# Side-chain substitutions in a nanobody designed against a Kouleothrix monooxygenase

The target is an antibiotic biosynthesis monooxygenase from Kouleothrix sp., and the sequence used may be one domain of the protein.

Target sequence: MIALTVSIEVLPEHIDAFIAATLANAHGARSEPGNLRFDVLRAEDNPQHFTLYEVYASAEALAAHRETPHYQRWLADVTPWMARPRTRVISQLLFFGDAAIH

The binder is a 119-residue nanobody (VHH), starting from this sequence: QVQLVESGGGLVQAGGSLRLSCAASGSIISRNFTGWYRQAPGKQRELVAAIFPNGSTIYADSVKGRFTISRDNAKNTVYLQMNSLKPGDTAVYYCNLLEDGRYTDNNYWGQGTQVTVSS

Here is the predicted structure of the unmutated complex.
């Protein structure tokens, strides 16, 4: 399993559009057979800062995500709204929490 | 490190055509997301068209059927063919290239080329 923590800074005038586009991508990602988690977080003390927490079954599953229409639409839409290039931390899963109702 | 040079903008009458070119330094067009964005005065920069490494394309609804994005990997160049131009297409057009890195993306923008469509 591959876990990603993605950090994104969003220009203030684009925050609402970024949220909408990113939630659409999140719903698409959750339909992928190789996606195990896709969380969208907004920092309370910096409302321009977002964290995406993503878990994929394998490197191949992550590569497949990047070929999907919902990811490609997201990337094309949000690229001009980022204040700087997004960054990632790649992590080992030491404990995988389940969804609250599952 | 990557430089993007746009060309092909200018003044054209409504109904006319222009072809924009974006030449990249280095052989990176085939391996990366590339796209065209535009910004009219007083408006936000918006997607026009994009092309992905696998050849998939995306168009803004306002340009579908009129604009075509393409690339020539041997020339390391991305094109935007703009047909049936309307005054509402008047904007500065920017080329974008995004290298999707393992830890950090590299995001490159050209300086822009003006397109003016007169009625």
């Amino acid at each position: 399993m591959i876990a990603l923590t993605v950090s994104i800074e969003v220009l203030p005038e684009h925050i609402d559009a970024f949220i909408a586009a990113t939630l659409a991508n999140a719903h698409g990602a959750r339909s992928e057979p190789g996606n195990l988690r896709f969380d969208v977080l907004r920092a309370e003390d910096n409302p321009q800062h977002f964290t995406l927490y993503e878990v994929y079954a394998s490197a191949e599953a992550l590569a497949a995500h990047r070929e999907t229409p919902h990811y490609q639409r997201w990337l094309a839409d949000v690229t001009p709204w980022m204040a700087r290039p997004r960054t990632r931390v790649i992590s080992q899963l030491l404990f995988f929490g389940d969804a609250a109702i599952h | 490190q990557v430089q993007l040079v746009e060309s092909g903008g200018g003044l054209v009458q409504a109904g006319g055509s222009l072809r924009l070119s974006c030449a990249a330094s280095g052989s990176i067009i085939s391996r990366n997301f590339t796209g065209w964005y535009r910004q009219a005065p007083g408006k936000q920069r918006e997607l026009v068209a994009a092309i992905f490494p696998n050849g998939s394309t995306i168009y803004a609804d306002s340009v579908k059927g009129r604009f075509t994005i393409s690339r020539d990997n041997a020339k390391n160049t991305v094109y935007l063919q703009m047909n049936s131009l309307k005054p509402g297409d008047t904007a500065v057009y920017y080329c974008n290239l995004l290298e999707d890195g393992r830890y950090t993306d590299n995001n490159y923008w050209g300086q822009g080329t003006q397109v003016t469509v007169s009625s």

The site combines a helical surface, from Arg66 to Pro80 of the target, with a neighboring loop and strand from Pro85 to Ile90. Glu13 and His14 lie at its edge. Numbering is sequential along each chain and follows no antibody scheme.

All structures and binding outcomes here are computed, not measured. Each mutant is built on, and compared with, the current lead, meaning the best design up to that point.

## CDR2 and the CDR3 backbone

The mutant combining serine 56 to leucine with tyrosine 59 to aspartate shows a loss in predicted affinity. Leu56 packs against target Gln72, which serine only grazed, while position 59 stays at the margin of target Arg73. The added packing brings no net benefit, and the two CDR2 substitutions cannot be judged separately.

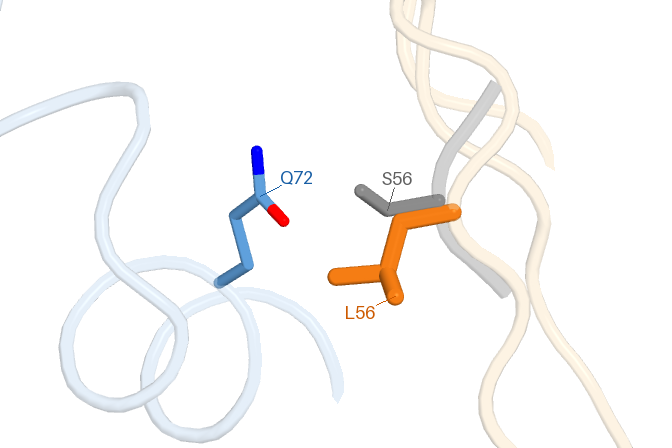
Serine 56 to leucine beside target Gln72, with the old side chain in gray, the new one in orange and target residues in blue. These views use one predicted model apiece and draw its polar contacts as dashes; the text counts only contacts that most of the models share.

With phenylalanine 52 to valine and tyrosine 103 to glutamine, modelled binding drops. Val52 still meets target Gln72, Gln103 keeps the main-chain hydrogen bond to target Arg88, and binder Gln44 gains a hydrogen bond to target His14. These contacts do not explain the loss, though both new side chains offer less surface than the rings they replace.

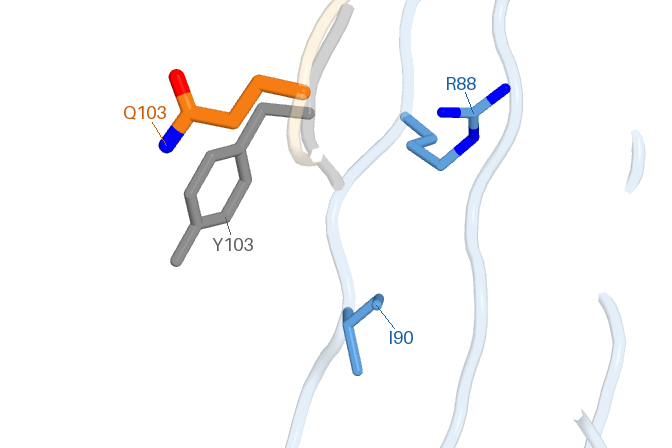
Tyrosine 103 to glutamine, with target Arg88 and Ile90.

Applied to the starting design, aspartate 105 to tyrosine is predicted to be detrimental. The CDR3 aspartate forms salt bridges with target Arg86 and Arg88 and pairs its backbone with that of Arg86. Tyrosine retains only packing on Arg86, and binder residues 103 and 104 lose their contacts with the target strand. The aspartate therefore appears to anchor this stretch of the loop.

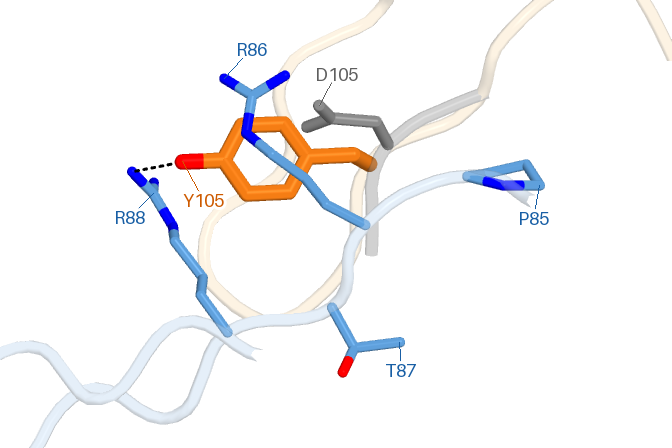
Aspartate 105 to tyrosine, with target Pro85, Arg86, Thr87 and Arg88.

In the phenylalanine 52 to tyrosine mutant, predicted recognition of the target is far poorer. The ring still rests on target Gln72 and now hydrogen-bonds to its backbone, but binder Thr104 leaves target Thr87. Accommodating the hydroxyl may shift the binder, so an extra hydrogen bond is not necessarily a gain.

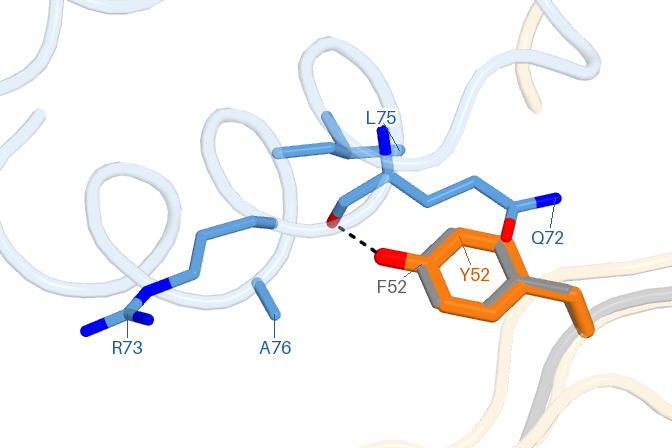
Phenylalanine 52 to tyrosine, with target Gln72, Arg73, Leu75 and Ala76.

The pairing of serine 56 to asparagine with tyrosine 103 to histidine yields a gain in predicted affinity and becomes the current lead. Asn56 hydrogen-bonds to target Gln72, an amide partner that serine scarcely reached, and the backbone of binder Tyr59 now bonds to target Arg73. His103 preserves the main-chain link to target Arg88. The gain comes despite lost contacts elsewhere, including the salt bridge from binder Asp100 to Arg88, and either substitution may contribute.

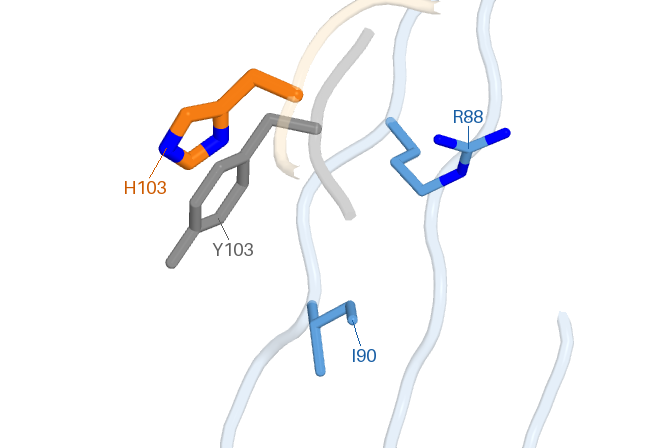
Tyrosine 103 to histidine, with target Arg88 and Ile90.

## The helix face and the target's arginines

With phenylalanine 33 to leucine and aspartate 100 to glutamine, binding holds steady in the model, and the lead is unchanged. In CDR1, Leu33 keeps target Leu75 but loses Ala76. Gln100 trades salt bridges with target Arg66 and Arg86 for hydrogen bonds to Tyr71 and Arg86 and packing on Leu75. A charge at position 100 seems dispensable, although the two effects could offset each other.

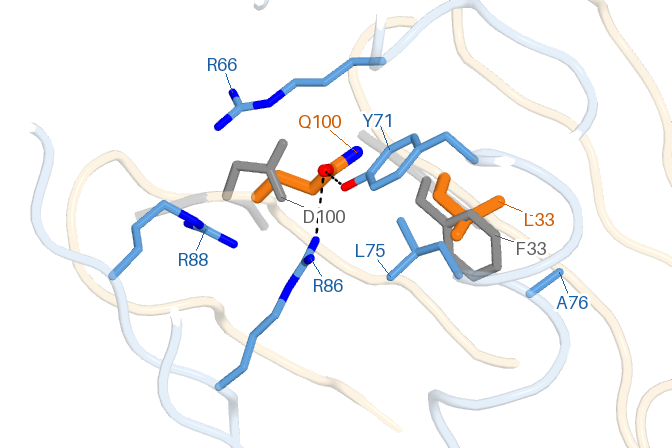
Aspartate 100 to glutamine and phenylalanine 33 to leucine, with target Arg66, Tyr71, Leu75, Ala76, Arg86 and Arg88.

Together, tyrosine 59 to histidine and glycine 101 to valine are predicted to impair binding. Position 59 loses its backbone hydrogen bond to target Arg73, whereas Val101 keeps its own to target Arg88. Binder Asp100 switches its salt bridge from target Arg86 to Arg88, and binder Thr104 comes off target Thr87. A branched residue in place of flexible glycine may reshape CDR3, but the change in CDR2 could equally be responsible.

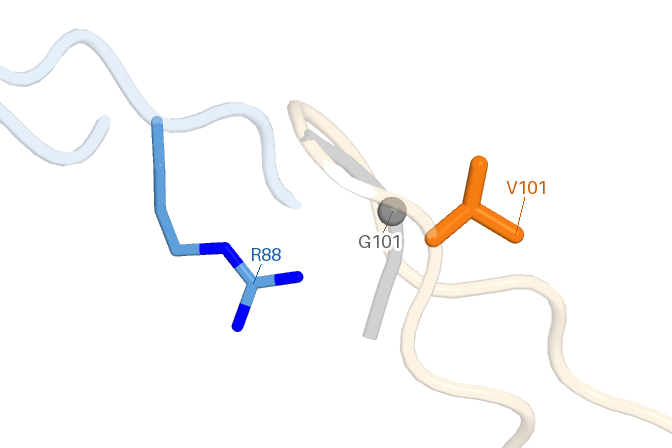
Glycine 101 to valine, with target Arg88.

In the mutant carrying phenylalanine 52 to asparagine and histidine 103 to glutamine, predicted recognition is far poorer. No reliable bound arrangement emerges, so new contacts cannot be assigned. In the lead, these positions supply the ring against target Gln72 and a backbone bond to target Arg88, so both parts of the site may be disturbed.

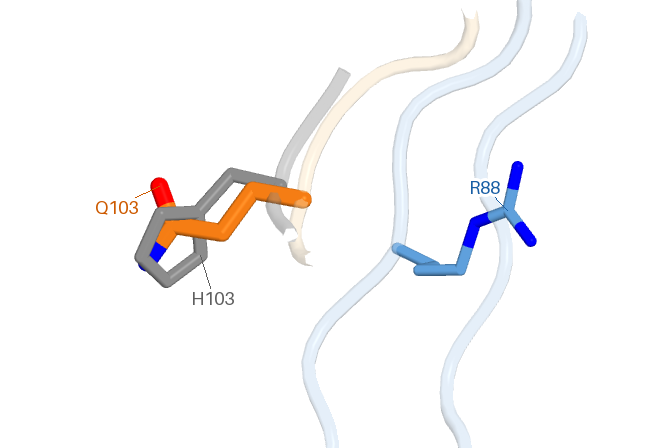
Histidine 103 to glutamine, with target Arg88.

The isoleucine 58 to arginine mutant loses predicted affinity. This CDR2 isoleucine lies against target Arg73 and Ala76. Arginine gains a salt bridge to target Asp77, but gives up Ala76 and brings its positive charge close to Arg73, while binder Tyr59 loses its backbone bond there. Repulsion and lost nonpolar packing plausibly outweigh the new ion pair.

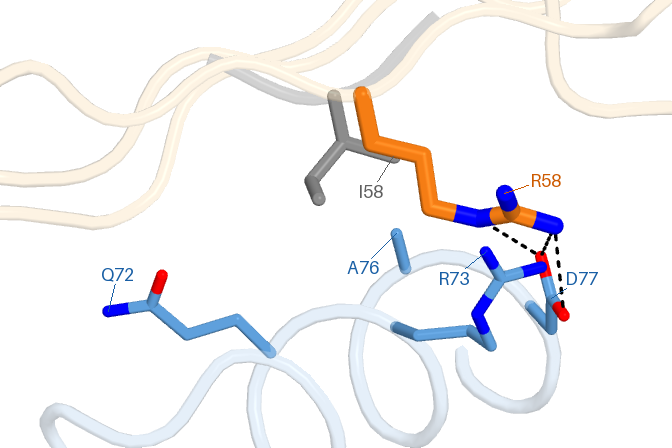
Isoleucine 58 to arginine, with target Gln72, Arg73, Ala76 and Asp77.

With phenylalanine 33 to isoleucine, computed binding falls. Phenylalanine covers target Leu75 and Ala76, whereas isoleucine only brushes Leu75. Being short and branched near the backbone, it probably cannot reach across this nonpolar patch. A restored salt bridge between binder Asp100 and target Arg88 does not compensate.

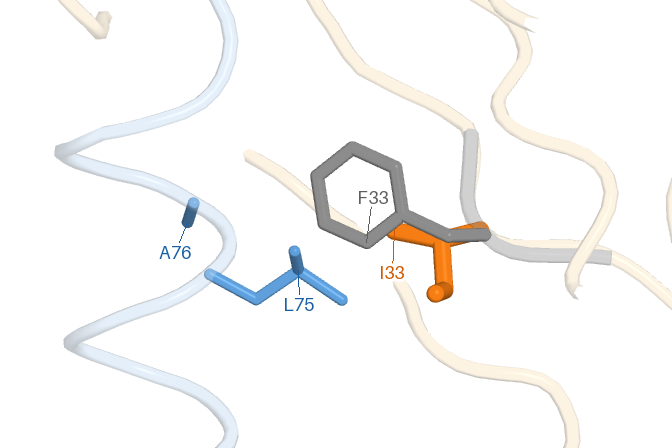
Phenylalanine 33 to isoleucine, with target Leu75 and Ala76.

Introduced together, phenylalanine 33 to tryptophan and phenylalanine 52 to threonine are predicted to be detrimental. Trp33 covers target Leu75 and Ala76 and extends to Gln72, which Thr52 also touches, while binder Asn54 loses its packing on target Glu67. The larger ring at 33 may fail to replace the one removed at 52, or may itself fit poorly.

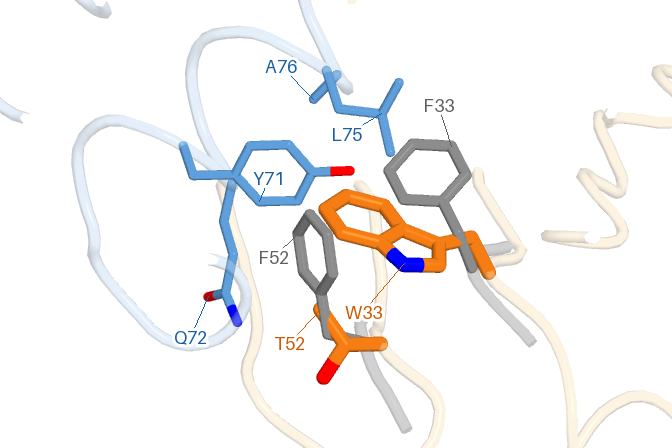
Phenylalanine 33 to tryptophan and phenylalanine 52 to threonine, with target Tyr71, Gln72, Leu75 and Ala76.

## Around target Gln72 and along CDR3

In the mutant with isoleucine 58 to valine and aspartate 100 to leucine, predicted recognition is better, and this design becomes the current lead. Val58 keeps target Arg73 and Ala76 and adds Gln72. Leu100 forms no salt bridges and only skims target Arg66, Tyr71, Arg86 and Arg88. Binder Arg102 regains target Ile90, while binder Asn54 releases target Glu67. Closer seating on the helix or a lower cost of shedding water at position 100 could explain the gain, but neither substitution is tested alone.

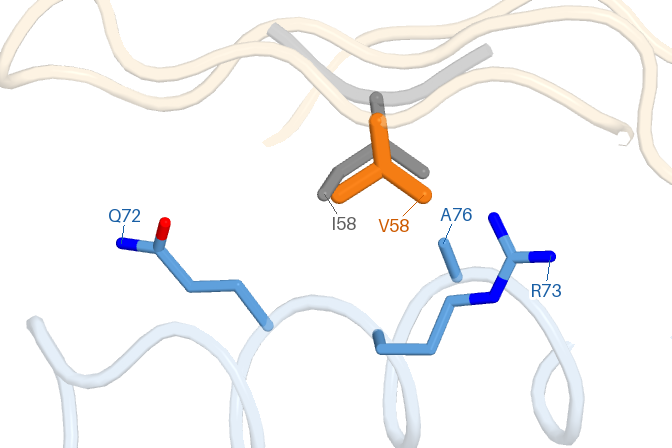
Isoleucine 58 to valine, with target Gln72, Arg73 and Ala76.

The asparagine 56 to leucine mutant shows a large loss in predicted affinity. Packing replaces the hydrogen bond to target Gln72, and new hydrogen bonds from binder Asn54 to target Glu67 and binder Thr104 to target Arg86 do not make up for it. Because leucine resembles asparagine in size, this single substitution suggests that the polar amide matters, consistent with the earlier Leu56 mutant.

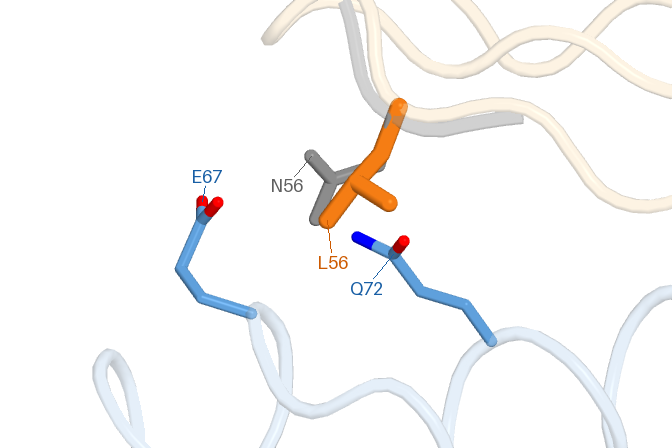
Asparagine 56 to leucine, with target Glu67 and Gln72.

With asparagine 56 to glycine and aspartate 105 to serine, modelled binding drops sharply, and the binder cannot be placed with confidence. Glycine has no side chain to bond with target Gln72, and serine has no charge to pair with target Arg86 and Arg88. Both positions are already known to be sensitive in the predictions, so both may contribute.

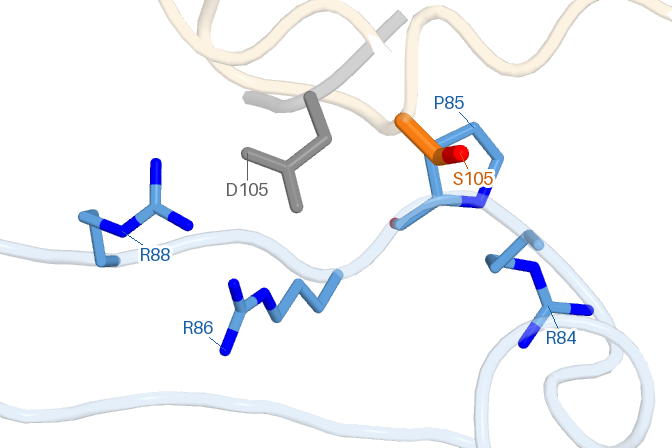
Aspartate 105 to serine, overlaid on the earlier design's pose, with target Arg84, Pro85, Arg86 and Arg88.

Applied to the current lead, arginine 102 to lysine is predicted to be neutral and is not carried forward. Arginine packs against target Ile90, whereas lysine keeps the positive charge but only grazes target Arg88. The Ile90 contact thus appears to contribute little.

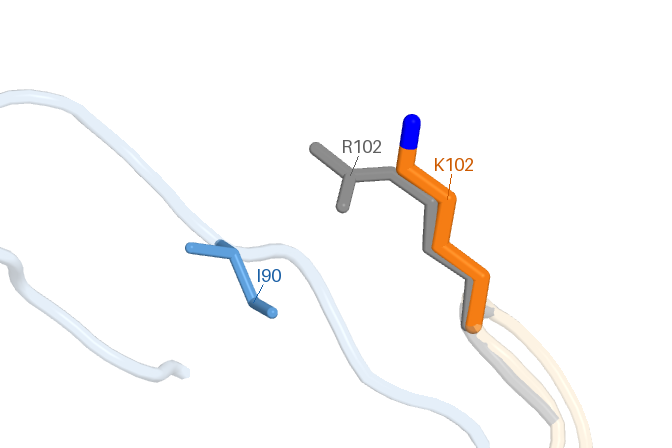
Arginine 102 to lysine, with target Ile90.

## CDR1 and its neighboring loops

In the phenylalanine 33 to methionine mutant, predicted recognition is better, making it the current lead. Both side chains pack on target Leu75 and Ala76, so the contacts alone do not explain the gain. Long, unbranched methionine may mold to the patch more easily than a rigid ring while keeping the reach that leucine and isoleucine lack.

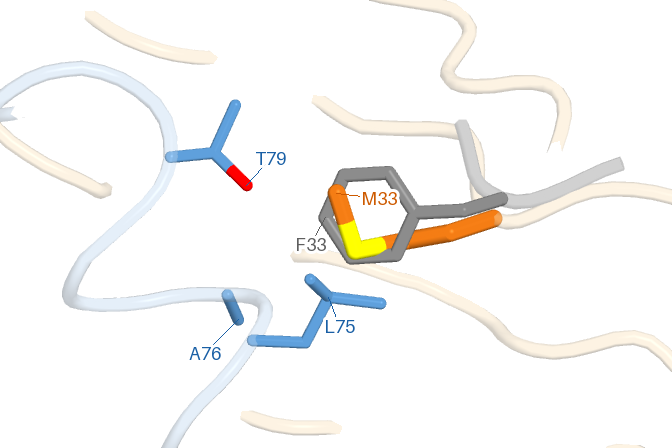
Phenylalanine 33 to methionine, with target Leu75, Ala76 and Thr79.

The mutant combining asparagine 96 to arginine with glycine 101 to aspartate loses predicted affinity. At the base of CDR3, Arg96 hydrogen-bonds to target Thr79, which asparagine hardly touched, and packs on Pro80. Asp101 keeps the backbone bond to target Arg88. However, binder Met33 leaves target Leu75, and binder Val58 leaves Gln72 and Ala76, suggesting that the new contacts come at the expense of seating on the helix.

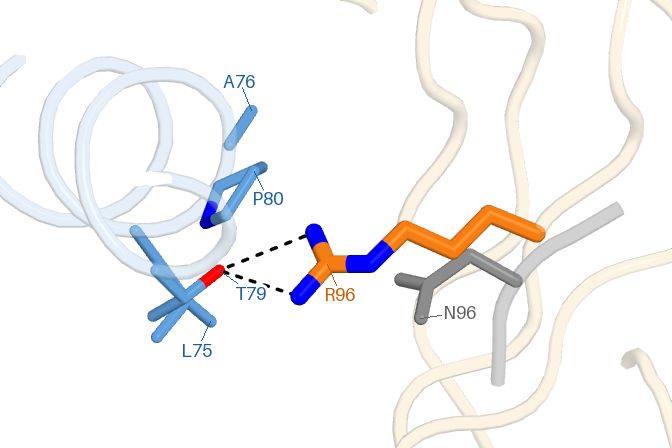
Asparagine 96 to arginine, with target Leu75, Ala76, Thr79 and Pro80.

With phenylalanine 52 to threonine and histidine 103 to tyrosine, computed binding drops steeply. Thr52 still touches target Gln72 and Tyr103 keeps the backbone bond to target Arg88, while binder Leu100 loses its packing on target Arg66. These modest changes do not account for so large a loss, although it fits the poor showing of every mutant lacking Phe52.

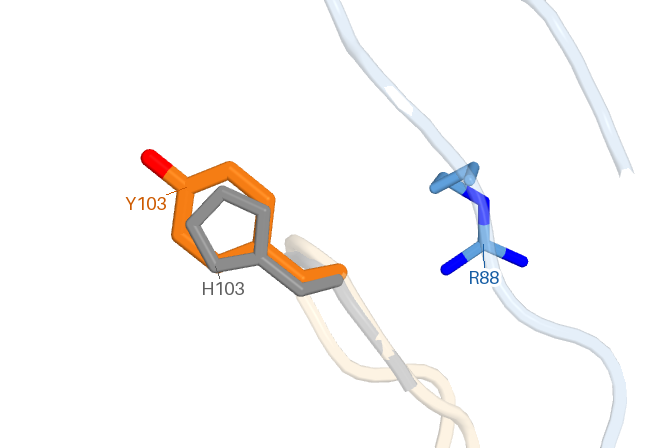
Histidine 103 to tyrosine, with target Arg88.

Together, asparagine 54 to glycine and aspartate 105 to leucine are predicted to be highly detrimental, and no trustworthy complex is obtained. Asn54 makes only glancing contact with target Glu67 and Gln72, whereas Asp105 pairs with target Arg86 and Arg88. Removing that charge is the likelier cause, though glycine could also loosen CDR2.

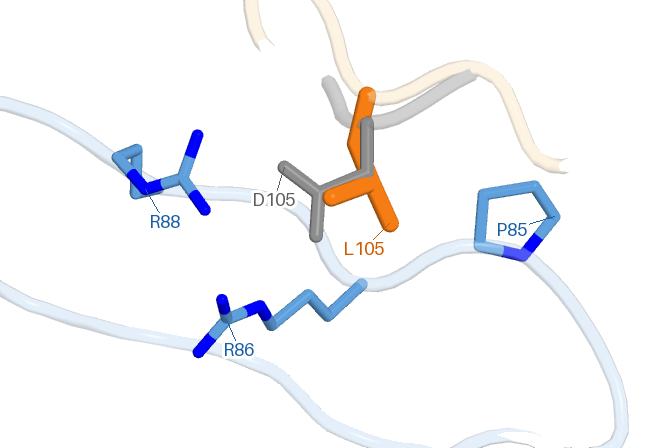
Aspartate 105 to leucine, overlaid on the earlier design's pose, with target Pro85, Arg86 and Arg88.

## The complete interface

The best design overall is the Met33 mutant, which also carries Asn56, Val58, Leu100 and His103. It is predicted to bind far better than the starting nanobody, and its interface is modelled with confidence.

Final sequence: QVQLVESGGGLVQAGGSLRLSCAASGSIISRNMTGWYRQAPGKQRELVAAIFPNGNTVYADSVKGRFTISRDNAKNTVYLQMNSLKPGDTAVYYCNLLELGRHTDNNYWGQGTQVTVSS

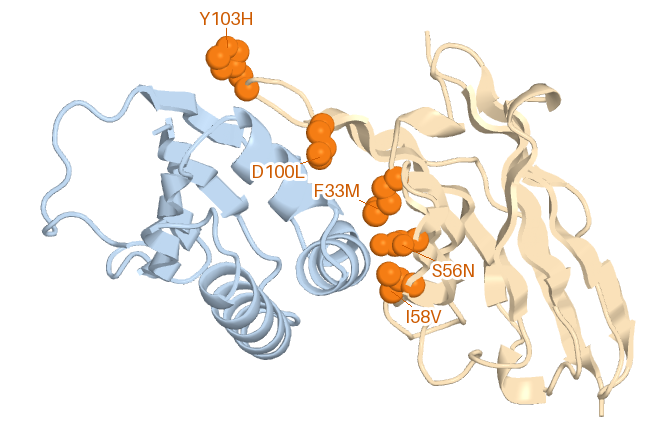
The final complex, with the target in pale blue, the binder in pale orange and side chains that differ from the start as orange spheres.

On the target helix, the predictions favor nonpolar packing with a well-placed polar partner. Flexible Met33 covers target Leu75 and Ala76, supported by binder Leu47, Leu98 and Tyr37. Around target Gln72 and Arg73, the preferred set is an unmodified phenyl ring at 52, a hydrogen-bonding asparagine at 56 and a compact hydrophobic residue at 58.

Along the target's loop and strand, the predictions favor Asp105 between Arg86 and Arg88, with backbone hydrogen bonds from binder positions 101, 103 and 105. Position 100 needs no negative charge despite the nearby arginines, and position 102 accepts arginine or lysine. Leu100 and His103 belong to the best design, but their individual contributions are unresolved.

The predictions argue against replacing Phe52 or Asp105, and against isoleucine at 33, leucine at 56 or a positive charge at 58 beside target Arg73. Gly101 is also best retained, though it is only ever changed alongside another residue. New hydrogen bonds and salt bridges are not expected to help when they displace existing packing or backbone pairing.